Client: Which surface of the target, a sarcosine oxidase subunit gamma family protein from Pseudomonadota, does this 63-residue minibinder cover?

Target: MPEQILTVLPAATRLSLRGGSEVVDAADAAFGLTLPRAACRASTAGDRAALWLGPDEWLLVVPEGEETALVARLEAALANTPHAVVDISHRQVAFAISGPEAEAVLNTGCPLDLSPEAFPVGMCTRTILGKCQIVLWRTAPDTFRVEVWRSFAAYVRQFLHEAALEFHV

Starting binder: MVEIEGDPDAQWYGSLVKVRYNGKPYDGYLQVDLDDLDSDTATLYIEDQDTDELLAILEVERQ

Here is the predicted structure of the unmutated complex.
């Protein structure tokens, strides 16, 4: 029987980028990926991702160990543009949840409509899971990435693990 | 004058929405303050359909 798979994802470089529309115009080349302009979209190129989290906020995710160089490039590109770049690499943990029941498992604590029509591949948003704020991103038809602050990682892991047990027969 | 289409219970916590704003349809993004989940108000961001830039930011009440 196919199993719901909950995996702790590897460490990553994570940057919070804030600013107005001119931030994205200046940041694309420095980040190496066109940042999403449309609401609730994630863009990827290779191992890099940029997630729209609000009209003035993006989460940038790249492989571990790139934070210093990437901060330096972004600060240089944005020097004359109101912005904030914050290294949050160690403040968050990520999980992947996959399998045919991934939507149902998440819906035990996330109130959003997670159907593919309402939450397609490439969509991301800041939302809740139980008592916890998360970033939710559908990365493949049956797979979601869950970003959470480190202080809530044990709660989220246990929540999803217990919810997933309901779907093993 | 703004009306949000669809099911508010499925949209309140960080979702794309369809809205009617001053009689015209737009795309938007709706989210309650996640630090105040019991709030009856949320922020609605309305996008310009031609540029995808922010057209309006409104505070809305759950209907």
């Amino acid at each position: 029987m196919p199993e719901q798979i909950l995996t702790v994802l590897p460490a990553a470089t994570r940057l919070s980028l804030r600013g107005g529309s001119e931030v994205v115009d200046a940041a694309d080349a420095a980040f190496g990926l066109t940042l999403p302009r449309a609401a609730c979209r994630a863009s990827t190129a290779g191992d890099r991702a940029a997630l729209w989290l609000g009209p003035d906020e993006w989460l940038l995710v790249v492989p571990e160990g790139e934070e210093t160089a990437l901060v330096a490039r972004l600060e240089a590109a944005l020097a004359n543009t109101p912005h904030a770049v914050v290294d949050i690499s160690h403040r968050q943990v990520a999980f992947a949840i996959s399998g045919p029941e991934a939507e149902a498992v998440l819906n035990t604590g996330c109130p959003l409509d997670l159907s593919p029509e309402a939450f397609p591949v490439g969509m991301c948003t800041r939302t809740i899971l139980g008592k916890c704020q998360i970033v939710l991103w559908r990365t493949a038809p049956d797979t979601f990435r869950v970003e959470v602050w480190r202080s809530f990682a044990a709660y989220v892991r246990q929540f999803l693990h217990e919810a997933a047990l309901e779907f093993h027969v | 004058m703004v009306e949000i289409e669809g099911d508010p219970d499925a949209q309140w916590y960080g979702s794309l929405v369809k809205v009617r704003y001053n009689g015209k349809p737009y795309d938007g993004y709706l989210q309650v303050d996640l630090d105040d989940l019991d709030s009856d108000t949320a922020t609605l961001y309305i996008e310009d359909q031609d540029t995808d830039e922010l057209l309006a930011i409104l505070e809305v009440e759950r209907q």

Consultant: It lies across the target's strand residues M123, T125 to I128 and Q133, reaching A39, C40, W52 and P55 on one side and P111 on the other. All structures and binding effects here are predicted from modelled interfaces, not measured.

Client: Take the starting binder as the baseline. What about G14S with L34V? Binder G14 hydrogen-bonds through its backbone to target T125, while L34 rests against R126, T127 and Q133, with a backbone bond to Q133.

Consultant: Predicted affinity falls sharply, and no reliable pose emerges. Serine may crowd the backbone contact, or valine may be too short; the pair cannot tell us which.

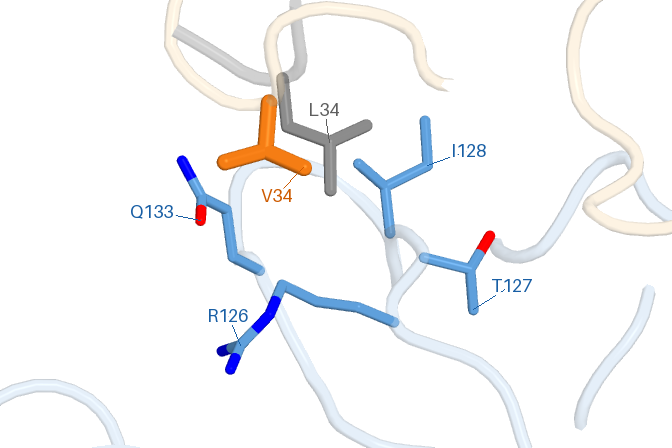
L34V beside target R126, T127 and Q133, with the old side chain gray, the new one orange and target residues blue. The close-ups each come from a single predicted structure, whose polar contacts are dashed; the text follows the consensus of the predictions, so the two can differ.

Client: And Q11A? That loop glutamine has no consistent contact with the target.

Consultant: It far outperforms the baseline in silico and replaces it. A11 only grazes target L112, but binder A10 gains a backbone-to-backbone bond with D113, S15 meets L112, and E47 settles against A39. Removing a long polar side chain probably lets the loop sit closer.

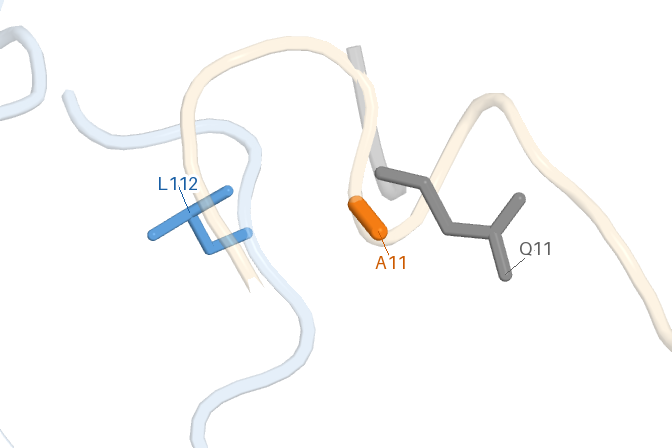
Q11A near target L112.

Client: Next is A11M, L16V, Q31L and D35E. Besides A11 grazing L112, binder L16 lies against target A39, C40 and M123, Q31 bonds to the R126 backbone, and D35 to Q133.

Consultant: The set is predicted to be severely damaging, leaving the binder's placement uncertain. Leucine cannot make glutamine's side-chain hydrogen bond, but any of the four could contribute.

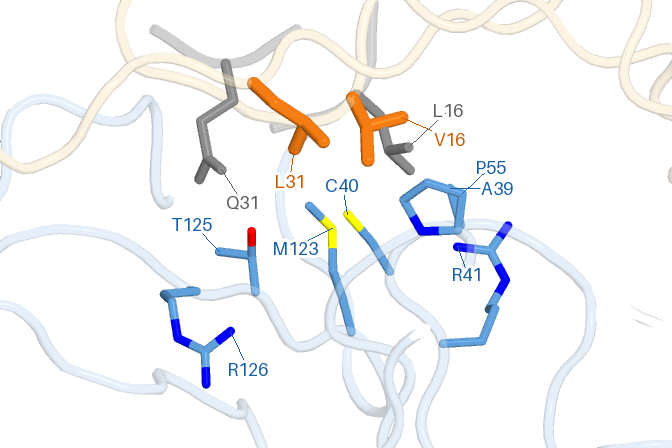
L16V and Q31L with target A39, C40, M123 and R126.

Client: What does L34S do alone, where leucine covers target R126, T127 and Q133?

Consultant: It underperforms badly in silico, with no convincing pose. Serine is small and polar, so the leucine's nonpolar bulk seems to matter.

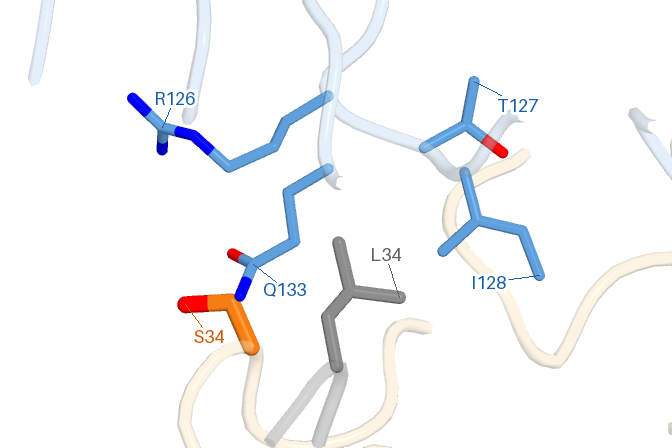
L34S beside target R126, T127 and Q133.

Client: How about L16V with Y45V? These binder strand residues touch the target's A39, C40 and M123 patch and P55, respectively.

Consultant: Predicted affinity falls steeply, and the complex is poorly defined. Valine suits strands, but both side chains shrink and may no longer reach their partners.

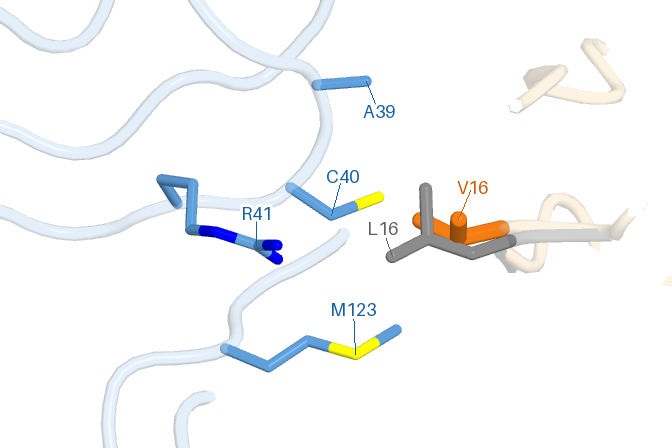
L16V facing target A39, C40 and M123.

Client: Consider S15W with Y29F. Binder S15 touches target L112; Y29 contacts C40 and W52 and hydrogen-bonds to T125.

Consultant: This mutant underperforms by a wide margin in silico and finds no dependable placement. Tryptophan may be too large near L112, and phenylalanine lacks the hydroxyl, but their effects are not separated.

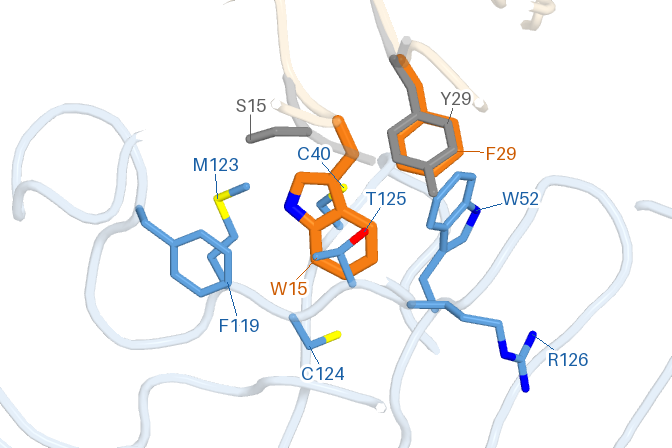
S15W and Y29F with target C40, W52, M123 and T125.

Client: What of L16I with D52S? Binder L16 sits on target A39, C40 and M123, and the binder's loop residue D52 on A38.

Consultant: Predicted affinity rises, making this the baseline. I16 keeps the same partners, and S52 touches target R37 as well as A38. Isoleucine retains leucine's bulk and favors strands, which may help, though either mutation could be responsible. Binder Y29 loses its bond to T125, so that bond appears dispensable.

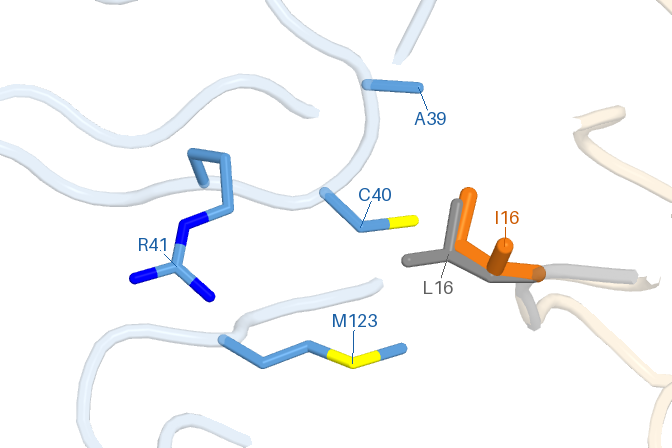
L16I facing target A39, C40 and M123.

Client: And Y29P, replacing the strand tyrosine that meets target C40 and W52?

Consultant: It is predicted to be highly damaging, and no pose can be trusted. Proline removes the aromatic ring and a backbone hydrogen-bond donor, probably disturbing the binder's sheet too.

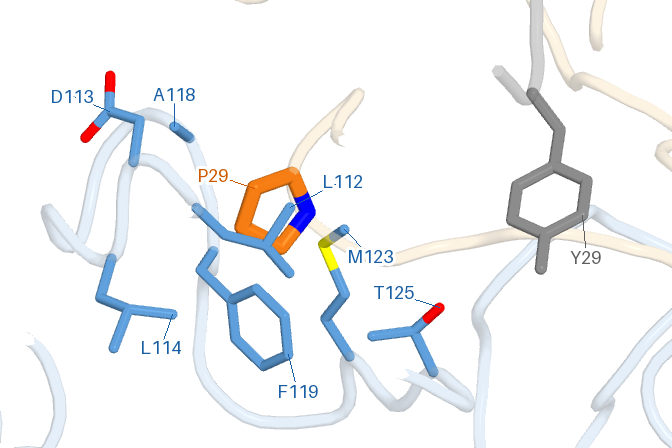
Y29P with target L112, M123 and T125.

Client: Now take A10V, I16L, L37I and Y45A. Binder A10 bonds to the target's D113 backbone, I16 covers A39, C40 and M123, L37 touches I128, and Y45 touches P55.

Consultant: Predicted affinity falls a long way, without a settled binding mode. Earlier baselines accommodate leucine at 16, so suspicion leans toward the others, such as losing the ring against P55.

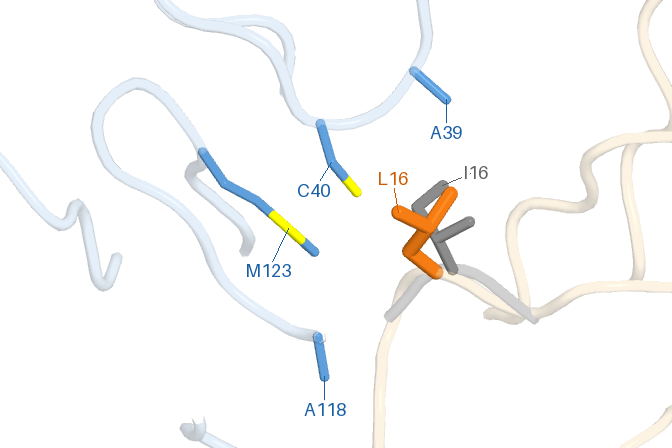
I16L near target A39, C40 and M123.

Client: What happens with just G14A, at the binder's backbone bond to target T125?

Consultant: That single methyl group is predicted to be very damaging; the model cannot place the binder with confidence. The close backbone approach may leave no room for a side chain, or need a conformation that favors glycine.

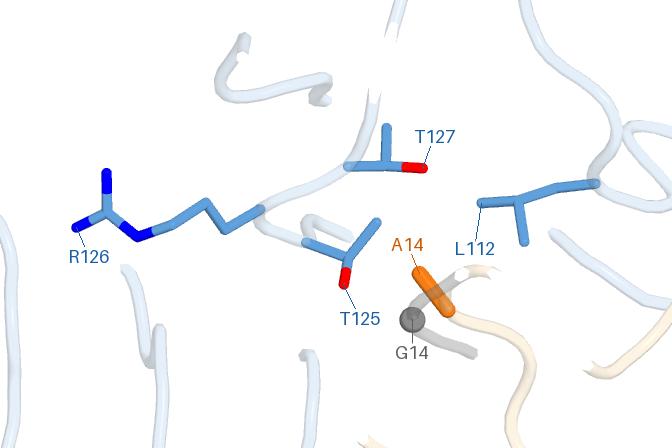
G14A beside target T125, R126 and T127.

Client: How do G14E, S15P, I16L and D35K fare? In order, the old residues contact target T125, L112, the patch around C40, and Q133.

Consultant: They underperform heavily in silico, yielding no credible pose. Given G14A, glutamate could suffice to explain it, and proline may further distort that strand.

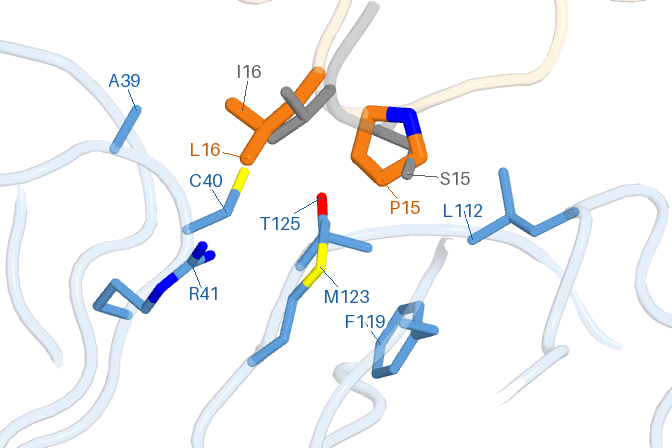
S15P and I16L with target A39, C40, L112 and M123.

Client: What about L34H, putting a ring against target R126, T127 and Q133?

Consultant: Predicted affinity falls markedly, and the docking becomes uncertain. Histidine has bulk but is flat and polar, suggesting that size alone cannot replace leucine.

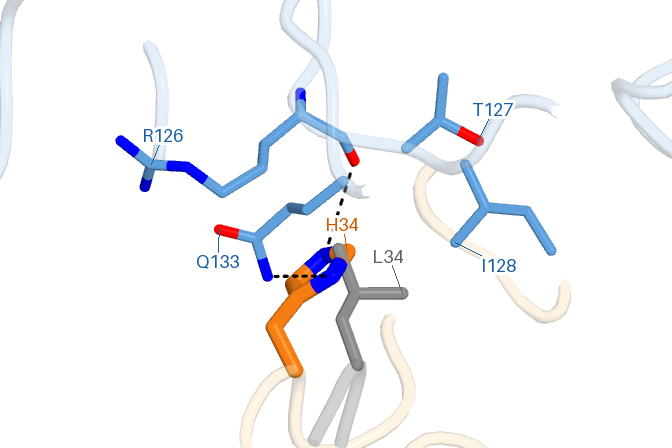
L34H beside target R126, T127 and Q133.

Client: And L34K, against those same target residues?

Consultant: Lysine is predicted to be strongly damaging too, with no well-defined complex. Its carbon chain is unbranched and ends in a charge, plausibly unwelcome near target R126.

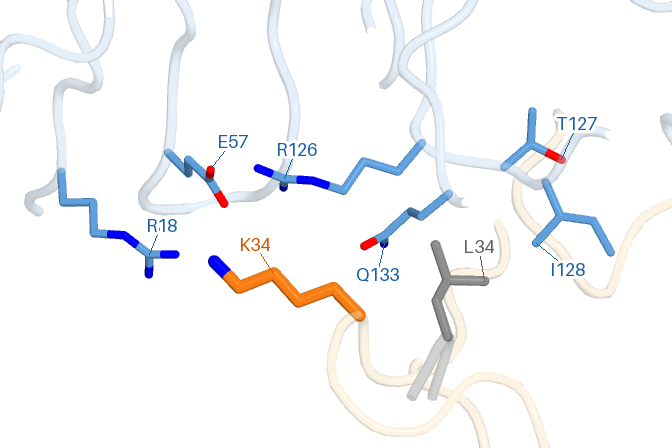
L34K with target E57, R126, T127 and Q133.

Client: Next come S15G, Y26V, L37A and E47N. Binder S15 touches target L112, Y26 has no regular partner, L37 meets I128, and E47 rests on A39 and bonds to its backbone.

Consultant: The combination is predicted to be advantageous and becomes the baseline. G15 brushes L112 and M123, N47 brushes W52 and P55, and binder V26 and A37 make no lasting contact. Binder L34 loses its backbone bond to Q133, but Y29 gains P55, and Q49 lies against A38 with a backbone-to-backbone bond. Smaller side chains may let the binder reseat, though no one mutation can be credited.

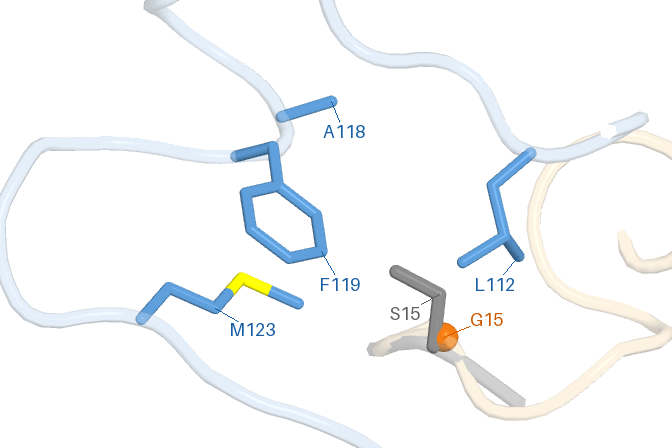
S15G near target L112 and M123.

Client: What about A10W, W12V, G14E and D48E? Binder A10 and G14 make backbone bonds to target D113 and T125, while W12 skims L112 and D48 skims R37.

Consultant: Predicted affinity falls drastically, and no pose is reliable. Losing the glycine is again a likely cause, although tryptophan could also crowd the loop near D113.

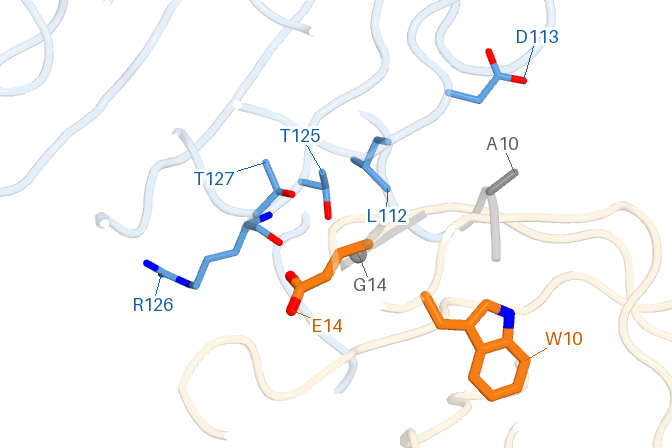
G14E and A10W with target L112, D113 and T125.

Client: And G14M with Y29K? The glycine bonds to target T125, and the tyrosine now spans C40, W52 and P55.

Consultant: This mutant greatly underperforms in silico, its position unresolved. Methionine adds bulk where even alanine seems excessive, and lysine brings charge to a largely nonpolar patch.

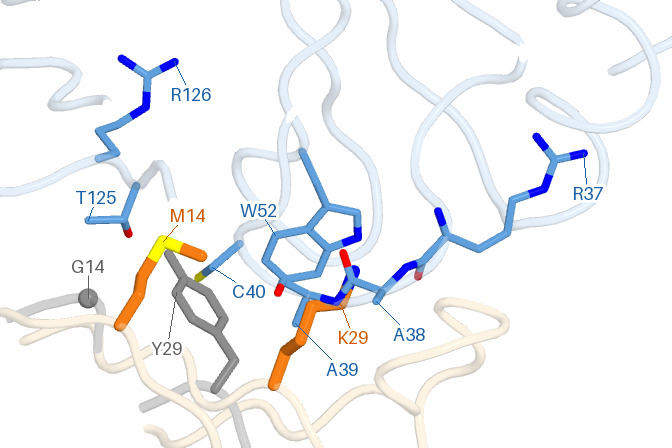
Y29K and G14M with target C40, W52 and T125.

Client: Consider I16M, L34V, Y45F and E53M. Binder I16 covers target A39, C40 and M123, L34 covers R126, T127 and Q133, Y45 meets P55, and E53 grazes S21.

Consultant: They are predicted to be very damaging, and the pose shifts. M16 leaves A39 and C40 for A118, keeping M123, while V34 only brushes Q133. Binder Y29 trades W52 and P55 for M123, and Q31 loses its R126 bond. F45 adds A39 and W52, M53 reaches R37, and N47 engages A38 and A39, but these gains apparently cannot replace the original packing.

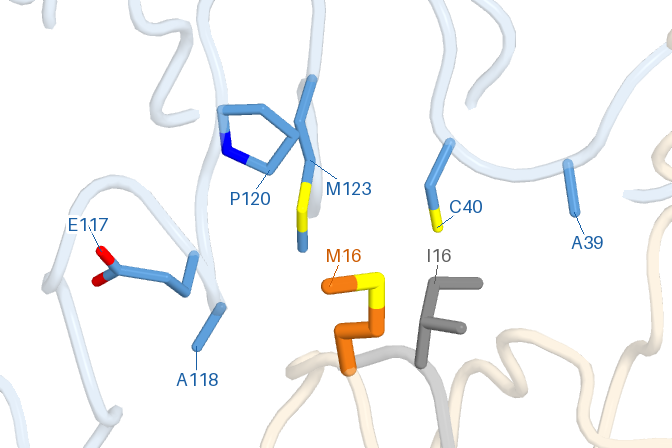
I16M with target A39, C40, A118 and M123.

Client: How about L34A, D35K, Y45F and E53Q? Binder D35 bonds to target Q133, and the other three have the contacts I just described.

Consultant: Predicted affinity falls substantially. F45 and Q53 keep their partners, but A34 scarcely reaches Q133 and K35 makes no sustained contact. Binder I16 also loses A39, Y29 loses P55, and Q31 its R126 bond. Weakening the loop's hold around Q133 may loosen the whole interface.

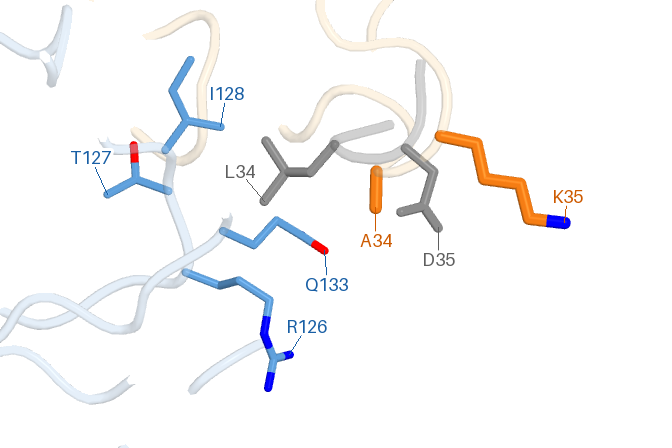
L34A and D35K beside target R126, T127 and Q133.

Client: Which design is best overall?

Consultant: The baseline carrying Q11A, S15G, L16I, Y26V, L37A, E47N and D52S. It far outperforms the start in silico, with a confidently modelled interface.

Final binder: MVEIEGDPDAAWYGGIVKVRYNGKPVDGYLQVDLDDADSDTATLYINDQDTSELLAILEVERQ

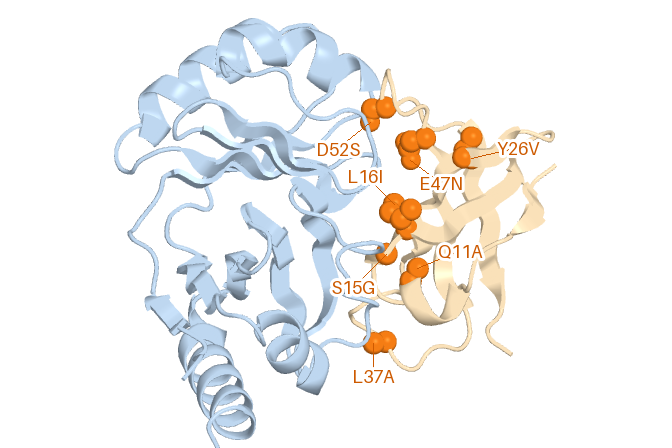
The final complex, with the target pale blue, the binder pale orange and side chains that differ from the start as orange spheres.

Client: So what does this target want from a binder?

Consultant: The predictions favor close backbone contact flanked by nonpolar packing. Single mutations give the clearest guidance: glycine at binder position 14 against target T125, leucine at 34 against R126, T127 and Q133, and alanine over glutamine at 11, letting A10 reach D113.

They also favor isoleucine or leucine at 16 for target A39, C40 and M123, and tyrosine at 29 for C40, W52 and P55. Binder Y13, never varied, covers P111, L112 and I128 and bonds to T127. Binder Q31 and D35 supply hydrogen bonds, Y45 meets P55, and Q49 and S52 engage target A38 and R37, though their individual value is unresolved.

The predicted liabilities are any side chain at 14, proline at 29, and polar or charged replacements at 34. Shortening 16, 34 or 45 to valine, or enlarging 15, also looks risky, on evidence from combined mutations only.